# Fitting a minibinder to a glutathione S-transferase

How do you cover a greasy patch when it is surrounded by charges? This site on a glutathione S-transferase from Rhodospirillales mixes leucine, methionine and alanine with arginine, lysine and aspartate. A binder has to shield the nonpolar surface without stranding charged groups away from water or a partner.

The target sequence: MSDLTIYGTYASRATRNIWMALELGIDYSLESVDTRKGEQKGDDYLAVNPNARVPALRDGDLVLWESLAINLYLAKKYGGELAPLSLEDEARAIQWSMWALTEAESHCVVIIQNLMGHAGITDEMLETAHADVARPLKVLEGALQGRDHLLGAEFTVADLNVASVLGTLQRAKYDLGPYPKVAAWLTRCTARPAAKKMAEERAAYLAAQKD

The starting design, a 65-residue minibinder with three helices: KVNVEEMSEEEAKEVLLIRLEGYESSDYDEKLQEAHKQNILELVNDAEKKFGDVESVPIGRRVLS

This is the structural model for those sequences.
């Protein structure tokens, strides 16, 4: 029996880890940590993640944070088709995961937060994000030439990690016309049964919330 | 800003869910949370004007009540 706990909500980056768990078909518990209520700043959660952010993972004695690092861990431990098979492909999965966070995520966040109605997003910030996201999209477009997925033919944790970051562009209806390989790749990733199930559970969670 | 007049009922529901996600994921900041609530209410009111008694309107009001 798995002793796996994911900390967060369906309204958080924890959905990246929920998607991974669903792809792996593994049992897990979702422990609610509601940032709107400030629960991430409480002493009990700070003992799990001193950064006061979600998500985090507990697996037995291991406590781990950083959403994409958690997925790399899960791929290695539970394996299957999602795990890179060689040292070189594992290195490339790490490279893409770090690249997603350093080169792409901040722009994607501005774009989706604007649609969310976040009061802190100005027109200038949005214009800058639109301009700056072009470079990582061009890199990704080039990398997908002649292959269906980031490491080759197969969907792996590299695709899941990067799509979990870049998928907000698809949700925001961002114009990916200049990047047809990226658009097709995102569609393949988010059409997977596990991705659809995660999105359905998120929608149900949001519709059920009372405050 | 979103424009409900250019949306189908299903598109309005999708945007409503995204705005609810923003509200649920907001930091513990009363001013920011109130801004999110007002953005959601504006969408619900605009959708009600265009679509009447439809699924998107009851969901938004129930979540915020």
């Amino acid at each position: 029996m798995s002793d796996l706990t994911i900390y967060g909500t369906y309204a958080s980056r924890a959905t990246r880890n929920i998607w991974m768990a669903l792809e792996l078909g593994i049992d897990y518990s979702l422990e609610s940590v509601d940032t709107r209520k400030g629960e991430q700043k409480g002493d009990d959660y700070l003992a799990v993640n001193p950064n006061a952010r979600v998500p985090a993972l507990r697996d037995g004695d291991l406590v781990l944070w950083e959403s994409l690092a958690i997925n790399l861990y899960l791929a290695k431990k539970y394996g299957g088709e999602l795990a890179p098979l060689s040292l070189e492909d594992e290195a490339r999965a790490i490279q893409w995961s770090m690249w997603a966070l350093t080169e792409a995520e901040s722009h994607c966040v501005v774009i989706i937060q604007n649609l969310m109605g976040h009061a802190g997003i100005t027109d200038e910030m949005l214009e800058t994000a639109h301009a700056d996201v072009a470079r990582p999209l061009k890199v990704l477009e080039g990398a997908l030439q002649g292959r269906d997925h980031l490491l080759g033919a197969e969907f792996t944790v590299a695709d899941l990690n990067v799509a979990s970051v870049l998928g907000t562009l698809q949700r925001a209806k961002y114009d990916l016309g200049p990047y047809p390989k990226v658009a097709a790749w995102l569609t393949r990733c988010t059409a997977r049964p596990a991705a659809k199930k995660m999105a359905e559970e998120r929608a149900a969670y949001l519709a059920a919330q009372k405050d | 800003k979103v424009n409900v007049e250019e949306m189908s009922e299903e598109e309005a529901k999708e945007v409503l869910l995204i705005r609810l996600e923003g509200y649920e994921s907001s930091d513990y900041d009363e001013k920011l949370q109130e801004a999110h609530k007002q953005n959601i209410l504006e969408l619900v009111n605009d959708a009600e004007k265009k679509f009447g008694d439809v699924e998107s309107v009851p969901i938004g009001r129930r979540v915020l009540s």

Every structure and effect described here comes from a computer model's prediction of the interface, not from measurement. Each round mutates the best design so far and is compared with it.

## Round 1: R19M

R19, in the binder's first helix, hydrogen-bonds to the backbone of target L115 and rests against target M116. Replacing it with methionine is predicted to be harmless, but brings no gain and is not kept.

M19 still touches target M116, although it cannot make the hydrogen bond. The arginine's polar tip therefore seems dispensable.

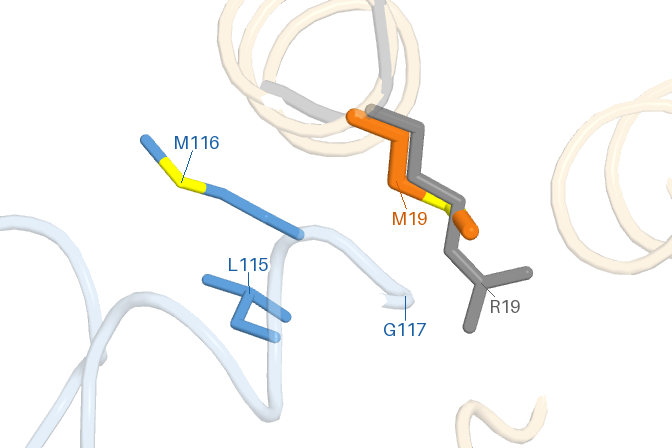
R19M near target L115, M116 and G117, with the old side chain in gray, the new one in orange and target residues in blue. Only one of the repeated predictions is pictured each time, with dashes for its possible hydrogen bonds; some don't hold up in repeat predictions, and the text doesn't count them.

## Round 2: E21P

Binder E21, also in the first helix, forms a salt bridge with target R171 and lies against target A11, M116 and L206. Proline here is predicted to be very harmful, and the starting design stays.

The model finds no reliable placement for this variant. Proline removes the charge and disrupts helical hydrogen bonding, and either could be responsible.

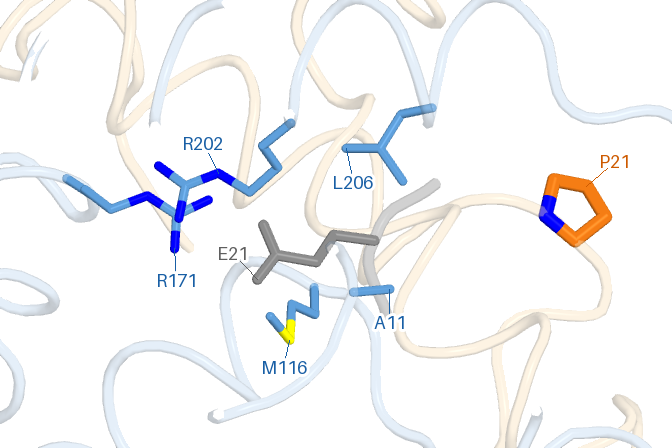
E21P laid onto the earlier design's pose, with target A11, M116, R171, R202 and L206.

## Round 3: V2T

V2 sits in a loop at the binder's N-terminus and only grazes target L115. The prediction for threonine is a harmless swap, which is not carried forward.

T2 makes the same faint contact. The two side chains have similar shapes, and an added hydroxyl probably matters little at such an exposed edge.

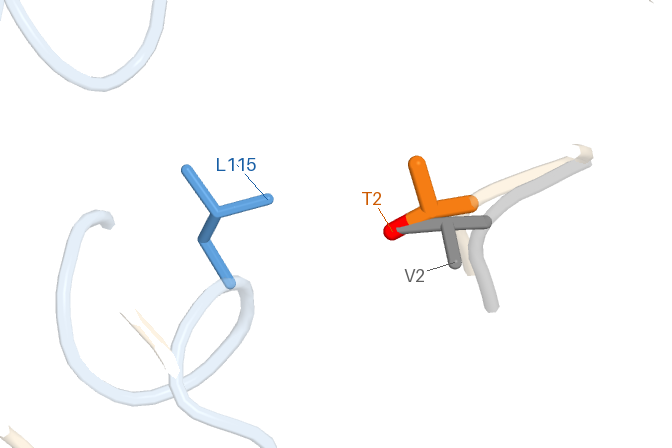
V2T beside target L115.

## Round 4: L17F and R19Y

Two aromatic rings enter the first helix. They replace L17, which nestles against target A203 and L206, and R19, which meets target L115 and M116. Together they are predicted to be strongly harmful, so both are dropped.

No dependable complex emerges. The rings may crowd a closely fitting helix, but neither can be blamed individually.

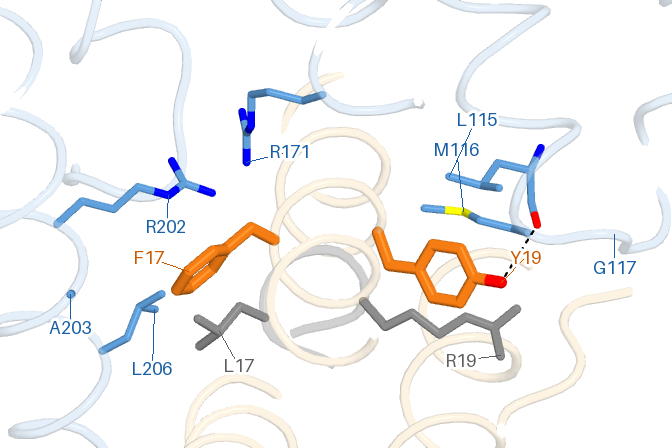
L17F and R19Y with target L115, M116, G117, R171, R202, A203 and L206.

## Round 5: L17V and I18D

This time the binder's contact with target A203 and L206 shrinks to valine. Its neighbor I18, which covers target L115 and M116, becomes aspartate. The pair is predicted to do severe harm and is discarded.

Again the binder's position is uncertain. Burying a carboxylate against nonpolar side chains is usually costly, though valine's shorter reach could also contribute.

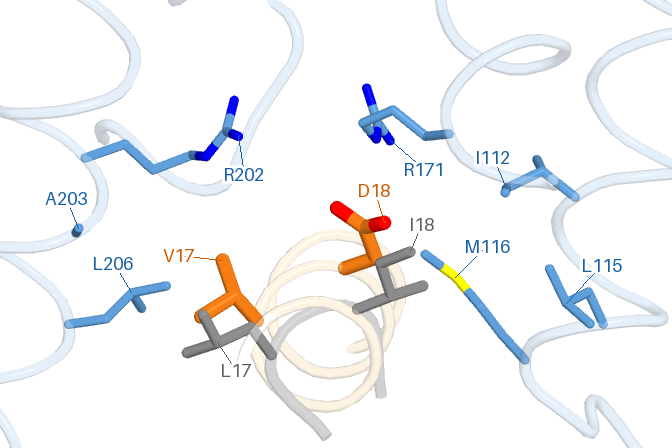
L17V and I18D with target I112, L115, M116, R171, R202, A203 and L206.

## Round 6: H36M

H36, in the binder's second helix, leans on target H118. Methionine is predicted to be helpful, making this the best design so far.

M36 only brushes target M116 and G117, so its own contacts do not explain the gain. Elsewhere, binder E24 no longer sits close to the like-charged target D34, which may relieve some repulsion.

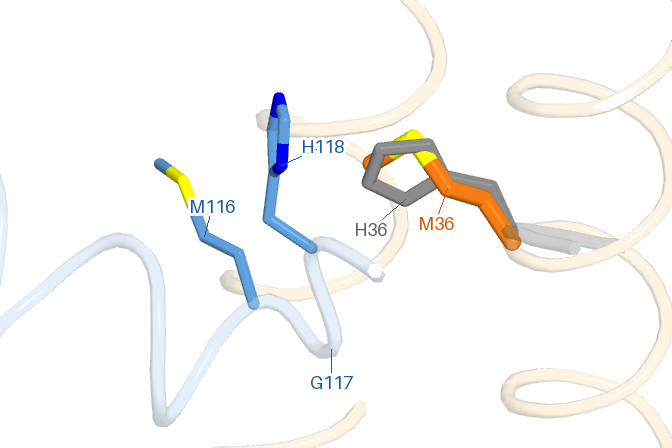
H36M near target M116, G117 and H118.

## Round 7: E24F

E24, late in the first helix, makes a salt bridge with target R36 and touches target L206 and Q209. Trading it for phenylalanine is predicted to help, and F24 joins M36 in the best design so far.

The ring lies against target R36 and Q209, while binder L20 and Y23 gain contact with target L206 and D211, respectively. An exposed salt bridge is often worth little, and a broad ring may cover this surface better.

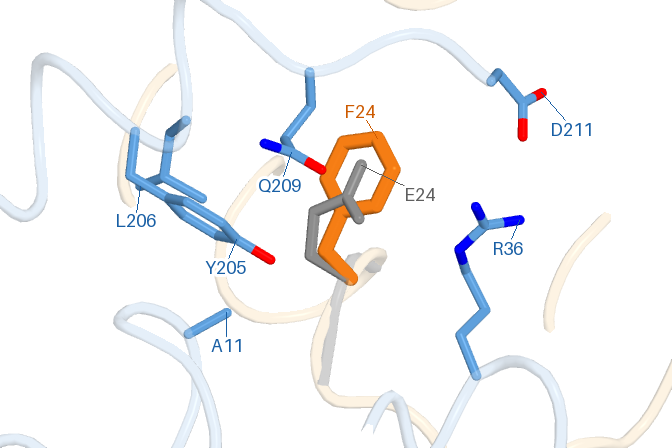
E24F with target A11, R36, Y205, L206, Q209 and D211.

## Round 8: L32H

Binder L32, in the second helix, rests on target H118 and A119. Histidine comes out as harmless in the prediction, with no advantage, so leucine stays.

H32 keeps only the contact with target A119, and binder Y28 takes up target H118. That compensation may be why little changes.

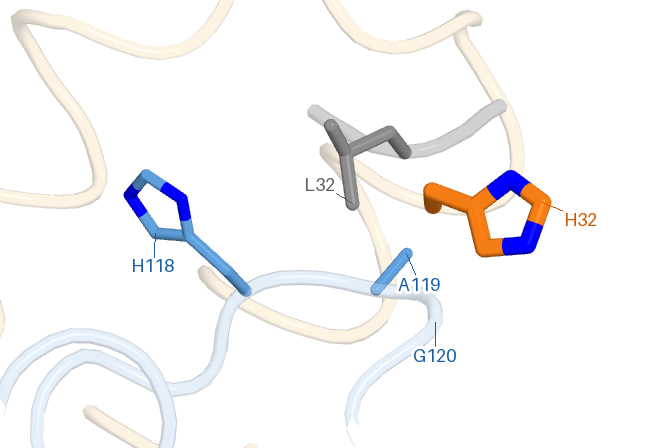
L32H beside target H118, A119 and G120.

## Round 9: L32E and I59M

The same leucine, against target H118 and A119, now becomes glutamate. In the third helix, I59, which touches target A207, becomes methionine. The combination is predicted to be helpful, and both mutations are carried forward.

E32 hardly reaches target A119, binder Y28 settles against target H118, and M59 maintains the contact with target A207. Glutamate may suit an exposed position, or flexible methionine may fit better. This round cannot separate the two.

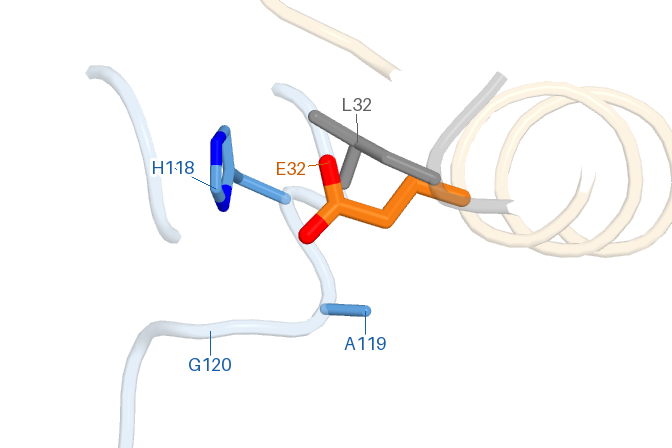
L32E beside target H118, A119 and G120.

## Round 10: I18L and R19M

Binder I18 now touches target I112, L115, M116 and R171, while R19 still meets the L115 backbone and the M116 side chain. Leucine and methionine in their places are predicted to be helpful, giving a new best design so far.

L18 lies against target L115, R171 and A172, and M19 against L115. Binder V2, E11 and M36 also gain contact with target L115, K173 and M116, respectively, so the binder may sit more snugly. R19M alone was neutral in round 1, which hints at a role for leucine, but the surrounding design has changed since then.

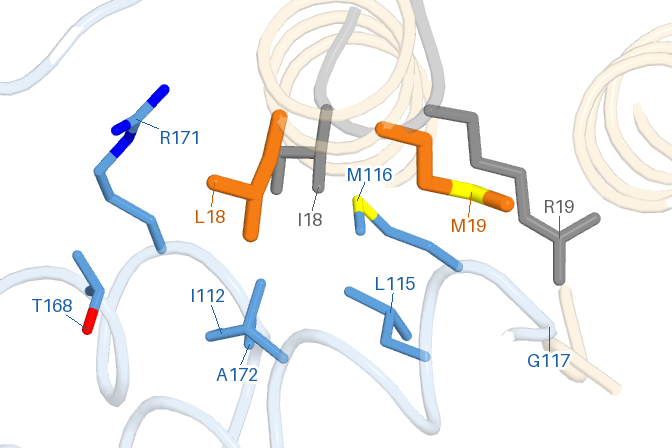
I18L and R19M with target I112, L115, M116, G117, T168, R171 and A172.

## Round 11: V15I and E21R

In the first helix, V15 touches target L115 and K173, and E21 now forms salt bridges with target R171 and R202. Enlarging the valine while reversing the glutamate's charge is predicted to be highly harmful. Neither change is kept.

The model cannot dock this variant convincingly. A positive charge facing the target's arginines is the likeliest cause, although isoleucine's effect is not isolated.

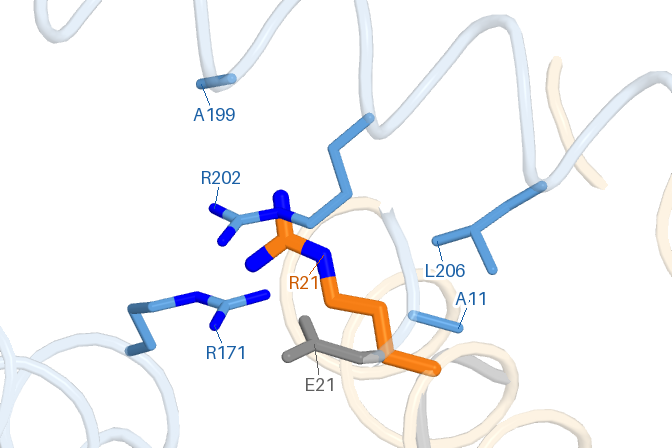
E21R laid onto the earlier design's pose, with target A11, R171, A199, R202 and L206.

## Round 12: E14V

E14, in the binder's first helix, pairs with target K173 in a salt bridge. The prediction marks valine as very harmful, and glutamate remains.

V14 scarcely reaches target R171 and K173. Binder E11 also loses contact with target K173, and binder L17 with target A203. The salt bridge probably anchors this end of the helix, though valine's poor helix-forming tendency may add to the cost.

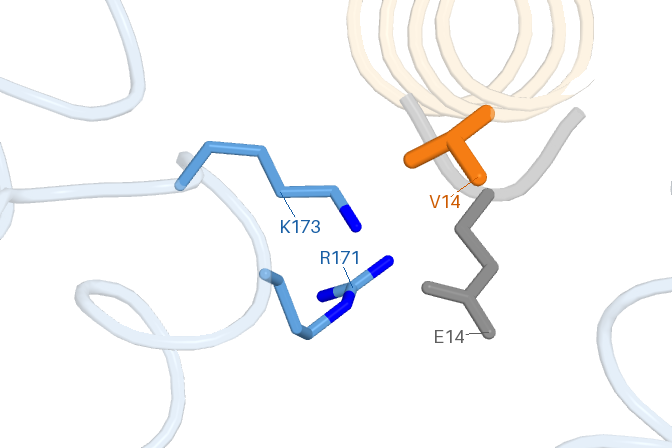
E14V near target R171 and K173.

## Round 13: E14Y and D27Q

Both mutations replace acids in salt bridges: binder E14 pairs with target K173, and D27, in the loop after the first helix, with target K41. A large harmful effect is predicted, so the pair is set aside.

Y14 lies against target R171 and K173 and hydrogen-bonds to the R171 backbone, while Q27 only skims target T35, R36 and Q40. The new contacts apparently cannot replace the charge pairing. Losing E14 was enough to hurt in round 12, so the importance of D27 remains open.

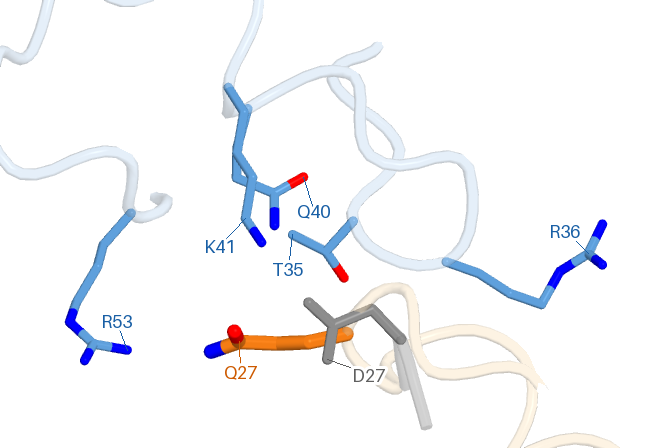
D27Q with target T35, R36, Q40, K41 and R53.

## Round 14: L17F and M59Y

Binder L17 sits against target A203 and L206, and binder M59 against neighboring A207. Making both aromatic is predicted to be severely harmful, and the best design so far is unchanged.

F17 and Y59 touch the same target residues as before, so the contacts do not explain the drop. Rings may be too bulky against this alanine-rich helix. Phenylalanine at 17 also featured in round 4, but again it has company.

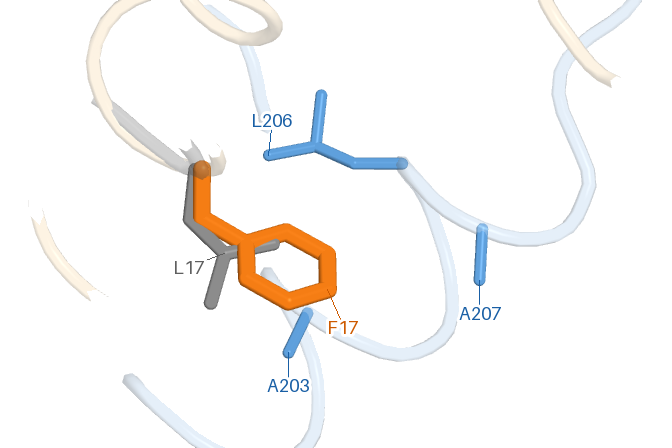
L17F against target A203, L206 and A207.

## Round 15: E21T and N39F

Threonine replaces E21, the binder's partner for target R171 and R202. Phenylalanine replaces N39, which hydrogen-bonds from the second helix to the backbone of target L115 and M116. The predicted result is strongly harmful, and both are rejected.

T21 retains only a contact with target A11. F39 rests on target M116 and G117 but cannot make asparagine's hydrogen bonds. Either loss could matter, although every variant lacking E21 has fared badly, consistent with a need for its charge.

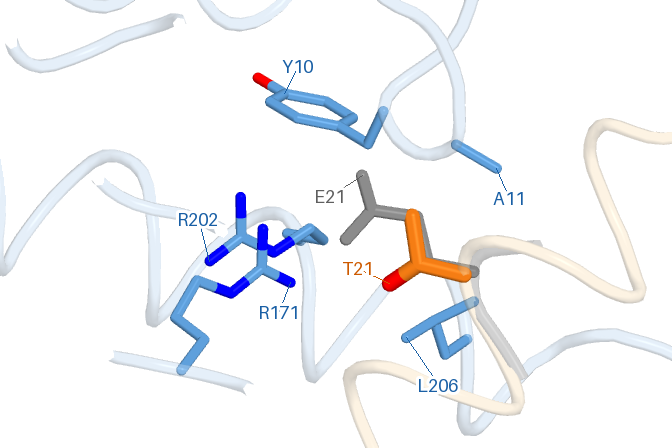
E21T with target Y10, A11, R171, R202 and L206.

## Round 16: Y23R

Y23, in the binder's first helix, lies against target D211 and hydrogen-bonds to it. Arginine is predicted to be very harmful here, so tyrosine stays.

R23 does form a salt bridge with target D211, but it also comes close to target R36. That repulsion, along with the loss of the ring, plausibly outweighs the new pairing.

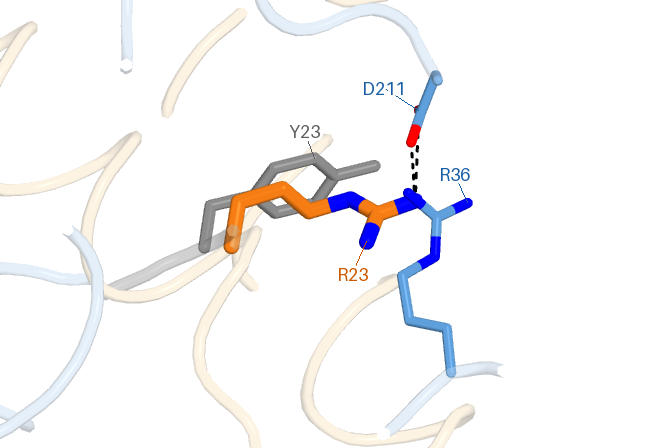
Y23R near target R36 and D211.

## Round 17: E32L

Binder E32, in the second helix, has no lasting contact with the target. Restoring the original leucine is predicted to be harmless but no better, and glutamate is retained.

L32 regains its contacts with target H118 and A119, which evidently add little. This suggests that I59M supplied the gain in round 9, though the reversal is made in a later design.

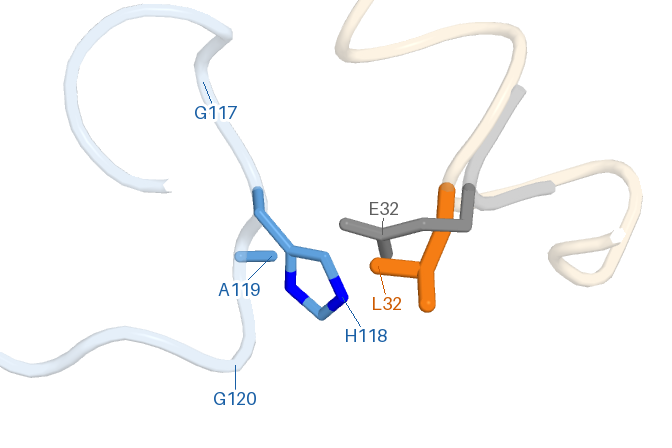
E32L beside target G117, H118, A119 and G120.

## The final design

The overall best is the design from round 10, carrying I18L, R19M, E24F, L32E, H36M and I59M. Its modelled interface is confident, and it is predicted to be far better than the start.

The final sequence: KVNVEEMSEEEAKEVLLLMLEGYFSSDYDEKEQEAMKQNILELVNDAEKKFGDVESVPMGRRVLS

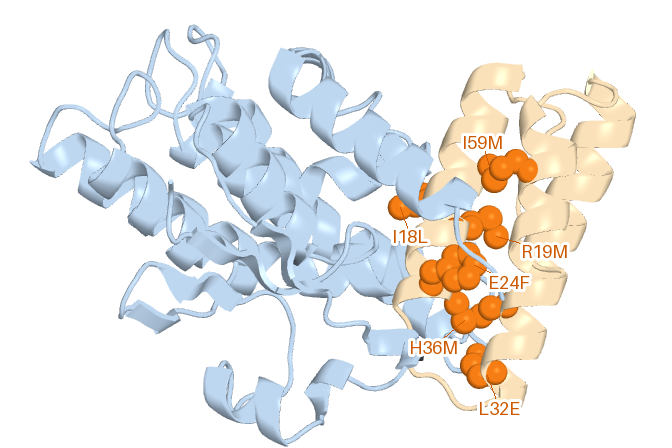
The final complex, with the target in pale blue, the binder in pale orange and the side chains that differ from the start as orange spheres.

## What this target wants

The predictions favor a first helix that combines acidic anchors with moderately sized nonpolar side chains. Glutamate at binder 14 meets target K173, and glutamate at 21 meets target R171 and R202. Between them, leucine at 17 covers target A203 and L206, while leucine at 18 and methionine at 19 cover target L115.

Further along, the predictions favor tyrosine at binder 23 beside target D211, phenylalanine at 24 against target Q209 and K210, and methionine at 36 by target M116. Methionine at 59, on target A207, and the backbone-binding asparagine at 39 are worth keeping on less direct evidence. Binder positions 2 and 32 tolerate the alternatives tried.

The clearest things to avoid are valine in place of E14, proline at 21 and arginine at 23. Paired mutations also caution against other replacements of either anchor, aspartate at 18, resizing L17, and aromatic rings at 19, 39 or 59. Not every salt bridge needs saving, as E24F shows, but the predictions favor keeping those that flank the nonpolar patch.